Designing a minibinder against the CheD protein of Acidihalobacter

The target, a probable chemoreceptor glutamine deamidase CheD, or possibly one domain of it: MNAENWRRYDIFLNPGEFFFGGEDVRVKTILGSCVAVTLWHPQLHIGGMGHFMLPSRGRGSPRQDDTAWDGKYADEMMHLFMEAIRSAQTRPRDYEIKLFGGGNMFPGLRSHSTQGGVSARNVHAARALMAAYAFKVAGEHLGGEGHRSLVFDLADGAVYLSYRSAITRGDR

The starting binder, 83 residues long: REITIILRFGKGKKPDVLIARIKNADEKLEEVRKRFKKHMGAEDIEKEIKKIRKIVKRLSKSKKRAIFSRSLSPSISVEIEVR

Here is the predicted structure of the unmutated complex.
């Protein structure tokens, strides 16, 4: 076995971080109420992950023309993905999207908000943005209670999920 | 191979945009540290330099184009690109 054929590089994403790259990378993250969006090109084996914390900045927080998009916000995370997609000379429809996270970290509390808690708003935003951008959603593991841990393998598009009640492995 | 580190400071008012081109990023991380000194304390600087060095090291070994982006605070962001 050629050592170069099996070189894998791990990139860990904290909340608000974004990565887009090639098949020699595994992208890892841990999710509470935040959502991770995975993007994978089945033919080119490129893609990435974004880890957002909130749906949007809200009103009254304008951006400057040349300010970088902030991955803490779902709507801005989409722009990071779109820039990477265009730079790779690909199209949004070429990618498989998967969505993870949005766990309720306070399961004993009843929500009294008409908008729901942060986790529910993030799940809604993720789904709405995928629809608005016409991305092909290939899978979801959203909502529920507790933490998720992910390993996204860009070589084959597999996402290995560990969730408080189950652990999913790519060899299954 | 060229790695570009883009540092942005401030938003919404009078944003500070600092763009640095770094070849041999380990040697250039002192320039990044100097720029962070105006915006954060020493402990936070060392955390961010360690993260940046790790990402740069990973990306410098990749044969593929890659982009990493991170918001360090409401007013500070880092983008690392390998072409």
């Amino acid at each position: 076995m050629n050592a170069e054929n099996w070189r894998r590089y791990d990139i860990f994403l904290n909340p608000g971080e974004f990565f887009f790259g090639g098949e020699d990378v595994r992208v890892k993250t841990i999710l509470g109420s935040c959502v991770a969006v995975t993007l994978w090109h089945p033919q080119l084996h490129i893609g990435g992950m974004g880890h957002f914390m909130l749906p949007s900045r809200g009103r009254g927080s304008p951006r400057q023309d040349d300010t970088a998009w902030d991955g803490k916000y779902a709507d801005e995370m989409m722009h990071l993905f779109m820039e990477a997609i265009r730079s790779a000379q690909t199209r949004p429809r070429d990618y498989e999207i998967k969505l993870f996270g949005g766990g309720n970290m306070f399961p004993g509390l009843r929500s009294h908000s008409t908008q729901g808690g942060v986790s529910a708003r993030n799940v809604h935003a993720a789904r709405a943005l995928m629809a608005a951008y016409a991305f092909k959603v290939a899978g979801e593991h959203l909502g529920g209670e507790g933490h998720r841990s992910l390993v996204f393998d860009l070589a084959d598009g597999a996402v290995y999920l560990s969730y408080r009640s189950a652990i999913t492995r790519g060899d299954r | 191979r060229e790695i570009t580190i883009i540092l942005r400071f401030g938003k919404g008012k009078k944003p500070d945009v600092l763009i640095a081109r770094i070849k041999n990023a380990d040697e250039k991380l002192e320039e990044v540290r100097k720029r962070f000194k105006k915006h954060m304390g020493a402990e936070d600087i060392e955390k961010e330099i360690k993260k940046i060095r790790k990402i740069v090291k990973r990306l410098s070994k990749s044969k593929k184009r890659a982009i990493f982006s991170r918001s360090l605070s409401p007013s500070i962001s880092v983008e690392i690109e390998v072409r």

The site centres on a target strand running through Glu17, Phe18, Phe19 and Phe20. The binder's third strand pairs with it through backbone hydrogen bonds, while the binder's second helix rests on target Tyr9, Ile11 and Phe19. All structures and effects described here come from computer prediction, not measurement. Each design is built on and compared with the incumbent, the best design so far, and mutations always refer to the binder.

1. Does S71R, replacing a third-strand serine that hydrogen bonds to target Asp70, weaken binding? Yes, binding is predicted to be weaker. No reliable bound arrangement emerges. Arginine could complement the aspartate's charge, but it may be too long for this spot.

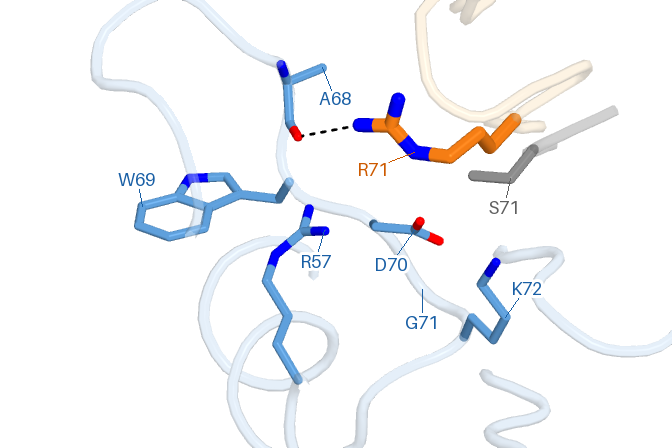
S71R near target Asp70 and Lys72, with the old side chain gray, the new one orange and target residues blue. Here and below, any dashes link polar atoms that lie close in one sampled model; only those that persist from model to model count as bonds in the text.

2. Is binding gained or reduced with K51Y, R65Q and F68T, where helix residue Lys51 grazes target Asn14 and Glu17, loop residue Arg65 hydrogen bonds to target Ser87, and strand residue Phe68 lies against target Ile11, Leu13 and Glu17? Predicted binding is sharply reduced. The binder cannot be placed with confidence. Losing the phenyl ring is a plausible cause, but the three effects are not separated.

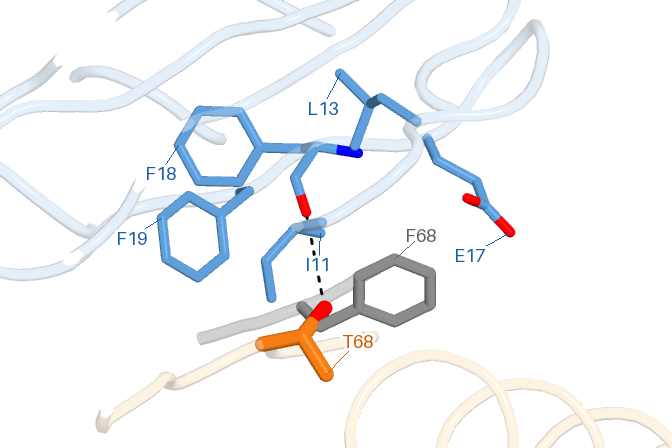
F68T beside target Ile11, Leu13 and Glu17.

3. Does the L59T variant, which alters a second-helix leucine touching target Phe19, lose affinity? Yes, a large loss is predicted. The complex is left uncertain. Threonine is shorter, more polar and less suited to a helix, so it probably covers the aromatic ring poorly.

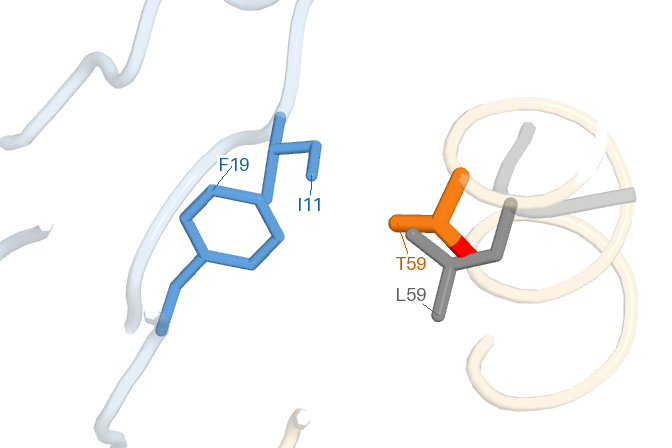
L59T with target Ile11 and Phe19.

4. Does S62K, at a loop serine that hydrogen bonds to target Asp24, make this a weaker binder? Yes, far weaker in the prediction. No dependable binding mode appears. Despite the nearby acid, lysine may bring its charge too close to nonpolar target Phe19 and Val25.

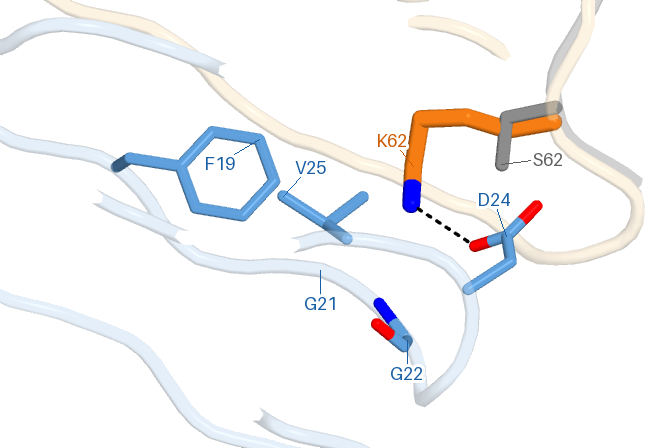
S62K among target Phe19, Asp24 and Val25.

5. Is binding gained or reduced when F68H changes the ring that meets target Ile11, Leu13 and Glu17? Computed binding is reduced. The binder's position becomes unclear. Histidine keeps a flat ring, but is probably too small and polar for the target's two aliphatic side chains.

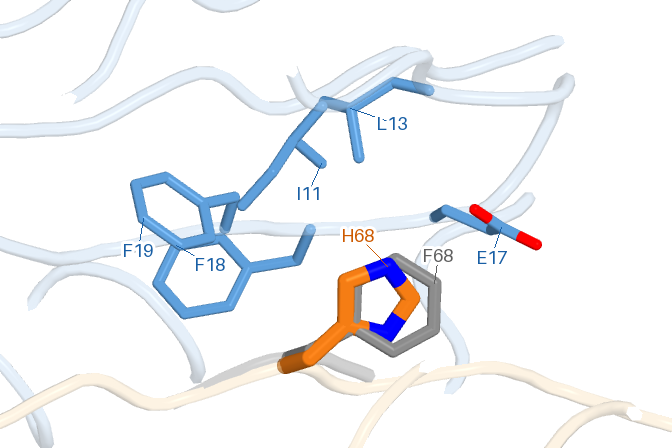
F68H beside target Ile11, Leu13 and Glu17.

6. Does the variant with K51E, R58K and R70K lose affinity, given that Lys51 skims target Asn14 and Glu17, helix residue Arg58 leans on target Ile11, and strand residue Arg70 forms a salt bridge with target Glu17? No, it gains predicted affinity and becomes the incumbent. Glu51 makes no lasting contact, Lys58 keeps target Ile11 and adds a hydrogen bond to the backbone of target Asp10, and Lys70 preserves the salt bridge. Nearby contacts rearrange, with binder Leu59 trading target Phe19 for Tyr9. The added bond may help, though no single mutation can be credited.

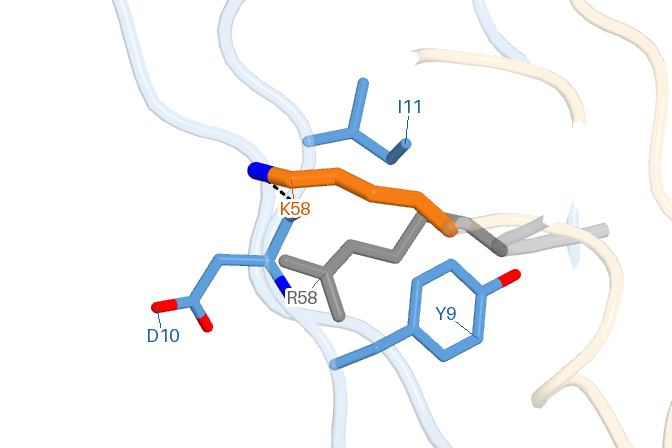
R58K with target Tyr9, Asp10 and Ile11.

7. Does A66L, enlarging a third-strand alanine that sits against target Phe19, weaken binding? Yes, binding is expected to be much weaker. No convincing complex forms in the model. The paired strands probably leave room for little more than a methyl group here.

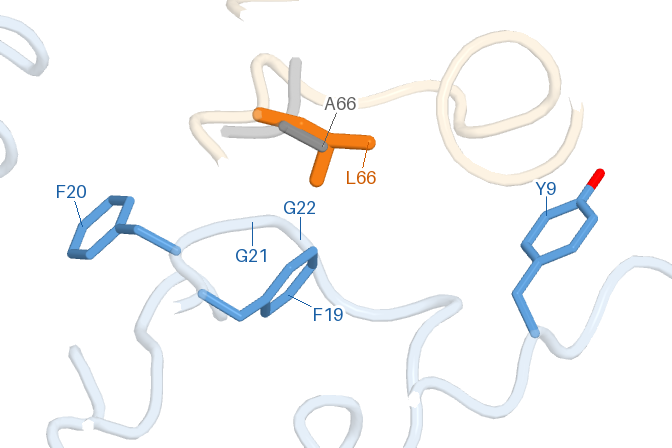
A66L near target Tyr9, Phe19 and Phe20.

8. Is binding gained or reduced with K14Y, K58F and I67L, where the backbone of loop residue Lys14 hydrogen bonds to target Asp66, Lys58 contacts target Asp10 and Ile11, and Ile67 pairs with the backbone of target Phe20? Modelled binding is greatly reduced. Tyr14 has no stable partner, while Phe58 spreads over target Tyr9, Asp10, Ile11, Phe19 and Val25. Leu67 keeps the pairing and touches target Phe18. The hydrogen bonds lost at binder positions 14 and 58 may outweigh the extra packing, but the cause is not isolated.

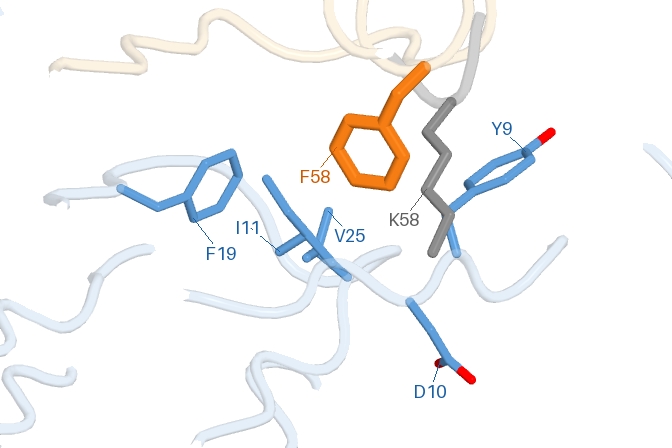
K58F among target Tyr9, Asp10, Ile11, Phe19 and Val25.

9. Does the S62L variant lose affinity, with the serine now hydrogen bonding to target Tyr9 and Asp24? No, computed affinity rises, and this design takes over as incumbent. Leu62 nestles against target Tyr9, Phe19 and Val25. Covering this hydrophobic patch seems worth more than the serine's polar bonds, which would also explain why lysine fares badly.

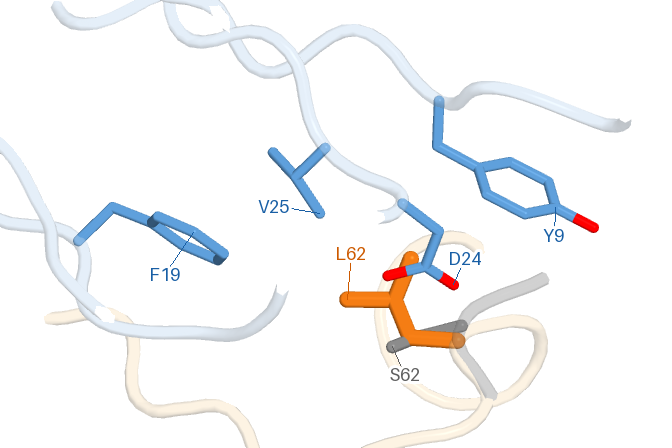
S62L with target Tyr9, Phe19, Asp24 and Val25.

10. Does I67M weaken binding, where the isoleucine pairs with the backbone of target Phe20 and touches target Ala84? No, predicted binding is about the same, and the incumbent stays. Met67 keeps the pairing and exchanges target Ala84 for Phe18, so one hydrophobic contact apparently substitutes for another.

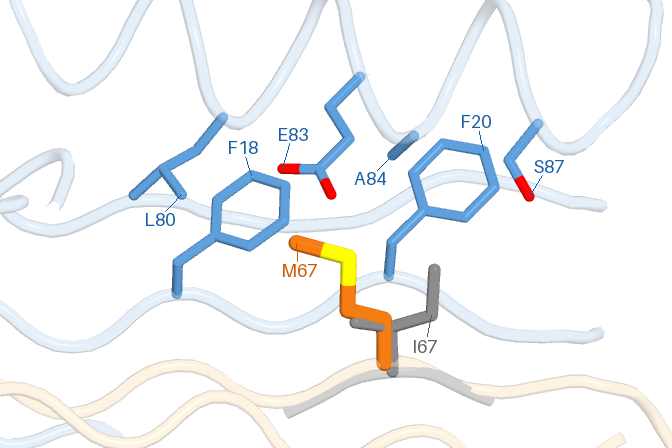
I67M near target Phe18, Phe20 and Ala84.

11. Is binding gained or reduced with F68N, which puts an amide in place of the ring on target Ile11, Leu13 and Glu17? It is predicted to fall steeply. The binder finds no clear placement, probably because small, polar asparagine cannot cover this largely nonpolar surface.

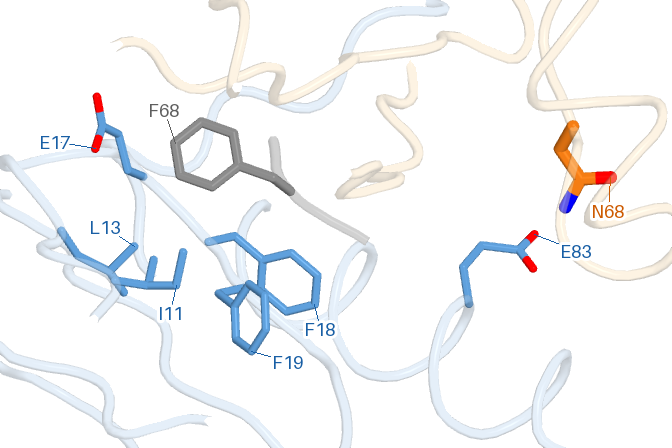
F68N overlaid on the incumbent's pose, with target Ile11, Leu13 and Glu17.

12. Does the K13S variant, changing a loop lysine with no persistent target contact, lose affinity? Yes, much of the predicted affinity is lost. The bound structure is uncertain, and the contacts do not explain why.

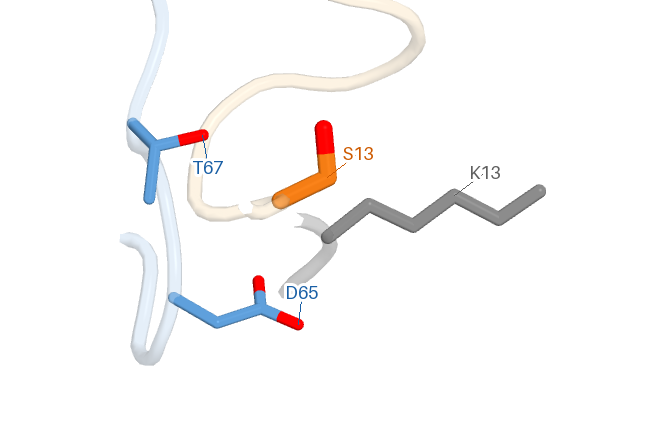
K13S overlaid on the incumbent's pose, with target Asp65 and Thr67.

13. Does K61L, at a second-helix lysine resting on target Tyr9, make this a weaker binder? No, computed binding is essentially unchanged, and the mutation is not kept. Leu61 still touches that tyrosine and hydrogen bonds to it through its own backbone. Either side chain seems to offer enough hydrocarbon for the ring.

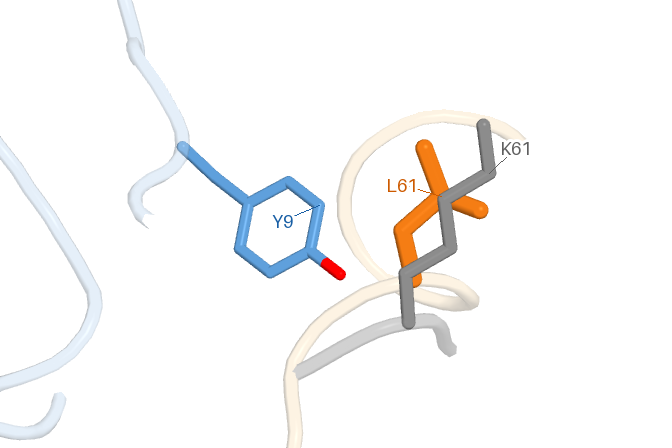
K61L beside target Tyr9.

14. Is binding gained or reduced with S69P, where the serine lies against target Phe18 and pairs with its backbone? A large reduction is predicted. No trustworthy arrangement remains. Proline lacks an amide hydrogen and distorts strands, so it likely breaks the pairing.

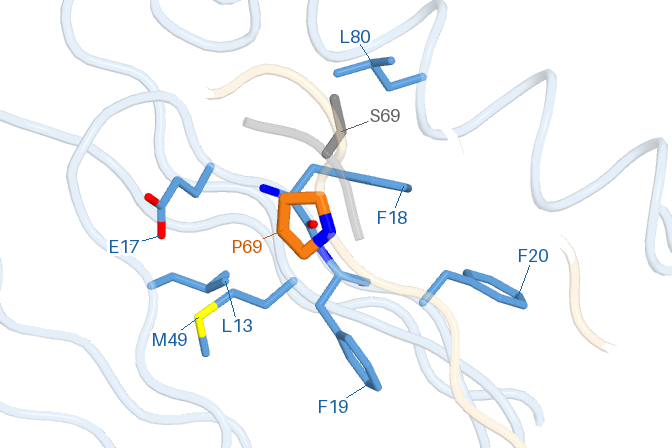
S69P overlaid on the incumbent's pose, with target Glu17, Phe18 and Phe19.

15. Does the F68I variant, offering a branched side chain where the ring meets target Ile11, Leu13 and Glu17, lose affinity? Yes, modelled affinity drops. The binder shifts and Ile68 touches target Phe19 instead. Binder Lys70 gains polar contacts, but Lys58 leaves target Ile11, and Ser71 loses its hydrogen bonds to target Asp70 and Lys72. Hydrophobicity alone seems insufficient without the ring's size and shape.

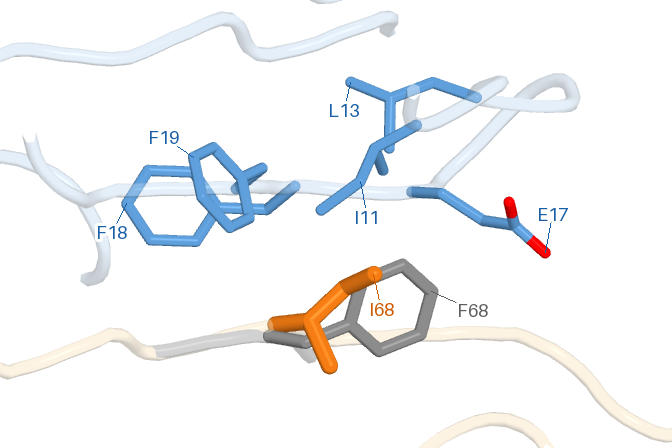
F68I with target Ile11, Leu13, Glu17 and Phe19.

16. Does K70L, replacing the lysine that lies along target Glu17, weaken binding? Yes, predicted binding is far weaker. The model settles on no clear complex. Arginine and lysine can both form a salt bridge with that glutamate, so the missing positive charge is a likely cause.

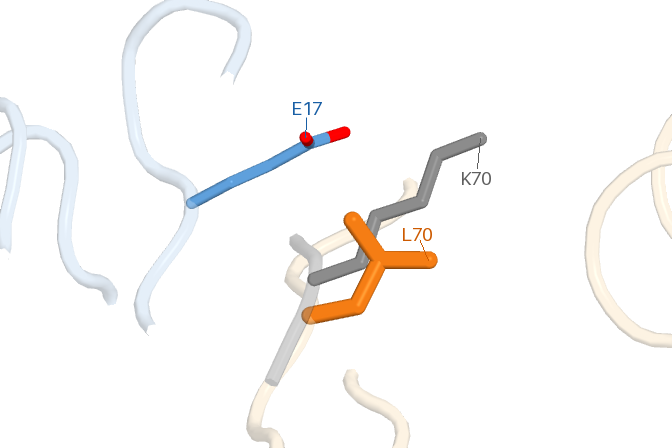
K70L overlaid on the incumbent's pose, with target Glu17.

17. Is binding gained or reduced with R8D, at a first-strand arginine that touches target Ala68 and hydrogen bonds to the backbone of target Thr67? It is reduced in the prediction. Asp8 keeps the alanine contact but loses the bond, presumably because its short, acidic side chain cannot replace arginine as a donor.

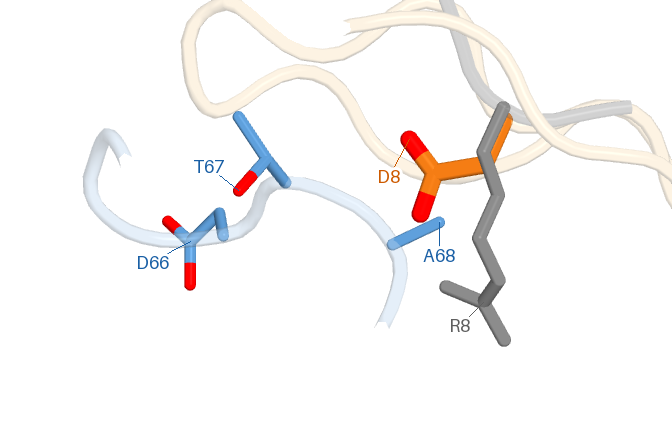
R8D near target Asp66, Thr67 and Ala68.

18. Does the S77T variant, altering a fourth-strand serine that only brushes target Ala68 and Trp69, lose affinity? No, it is predicted to gain affinity and becomes the incumbent. Thr77 rests against target Asp70, while binder Lys63 and Lys64 pick up contacts with target Asp24 and Gly22, respectively. The added methyl group may improve the fit, and threonine's preference for strands may steady the sheet.

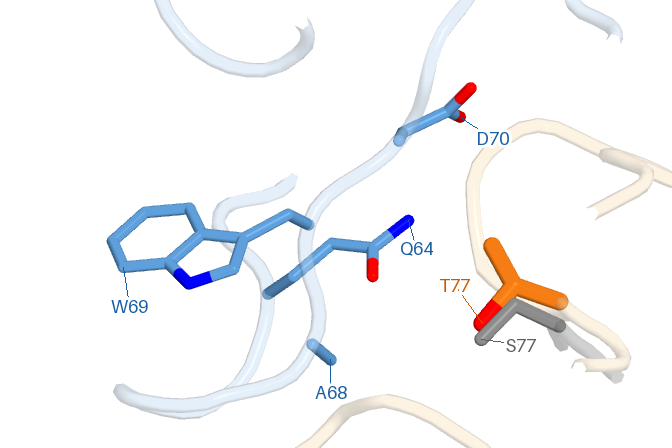
S77T with target Ala68, Trp69 and Asp70.

The best design overall is design 18, which carries K51E, R58K, S62L, R70K and S77T. It is predicted to bind far better than the start, with a confidently modelled interface.

Its sequence: REITIILRFGKGKKPDVLIARIKNADEKLEEVRKRFKKHMGAEDIEKEIKEIRKIVKKLSKLKKRAIFSKSLSPSITVEIEVR

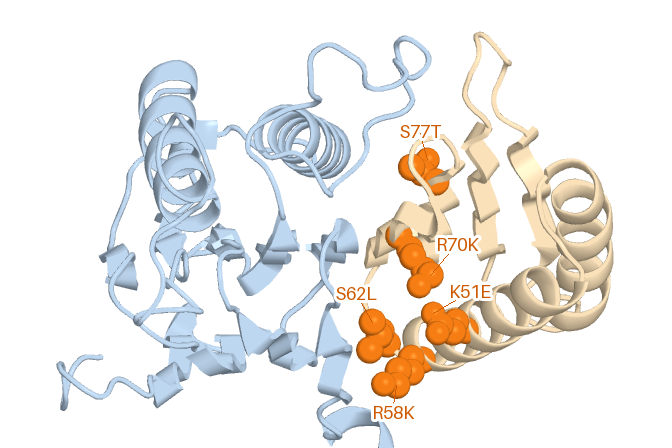
The whole final complex, with the target pale blue, the binder pale orange and side chains that differ from the start as orange spheres.

The predictions favor a binder strand that pairs with target Phe18 and Phe20 through positions 69 and 67, the latter accepting isoleucine or methionine. Along that strand they prefer a small alanine at 66, phenylalanine at 68 for target Ile11 and Leu13, a positive charge at 70 for target Glu17, and a small polar serine at 71 for target Asp70. Leucines at binder positions 59 and 62 cover the patch around target Phe19, while binder Arg8 and Thr77 engage the target loop from Thr67 to Asp70. The predictions argue against proline in the pairing strand, bulk at 66 or 71, polar replacements at 59 or 68, lysine at 62, leucine at 70, aspartate at 8 and, for reasons the contacts leave open, serine at 13.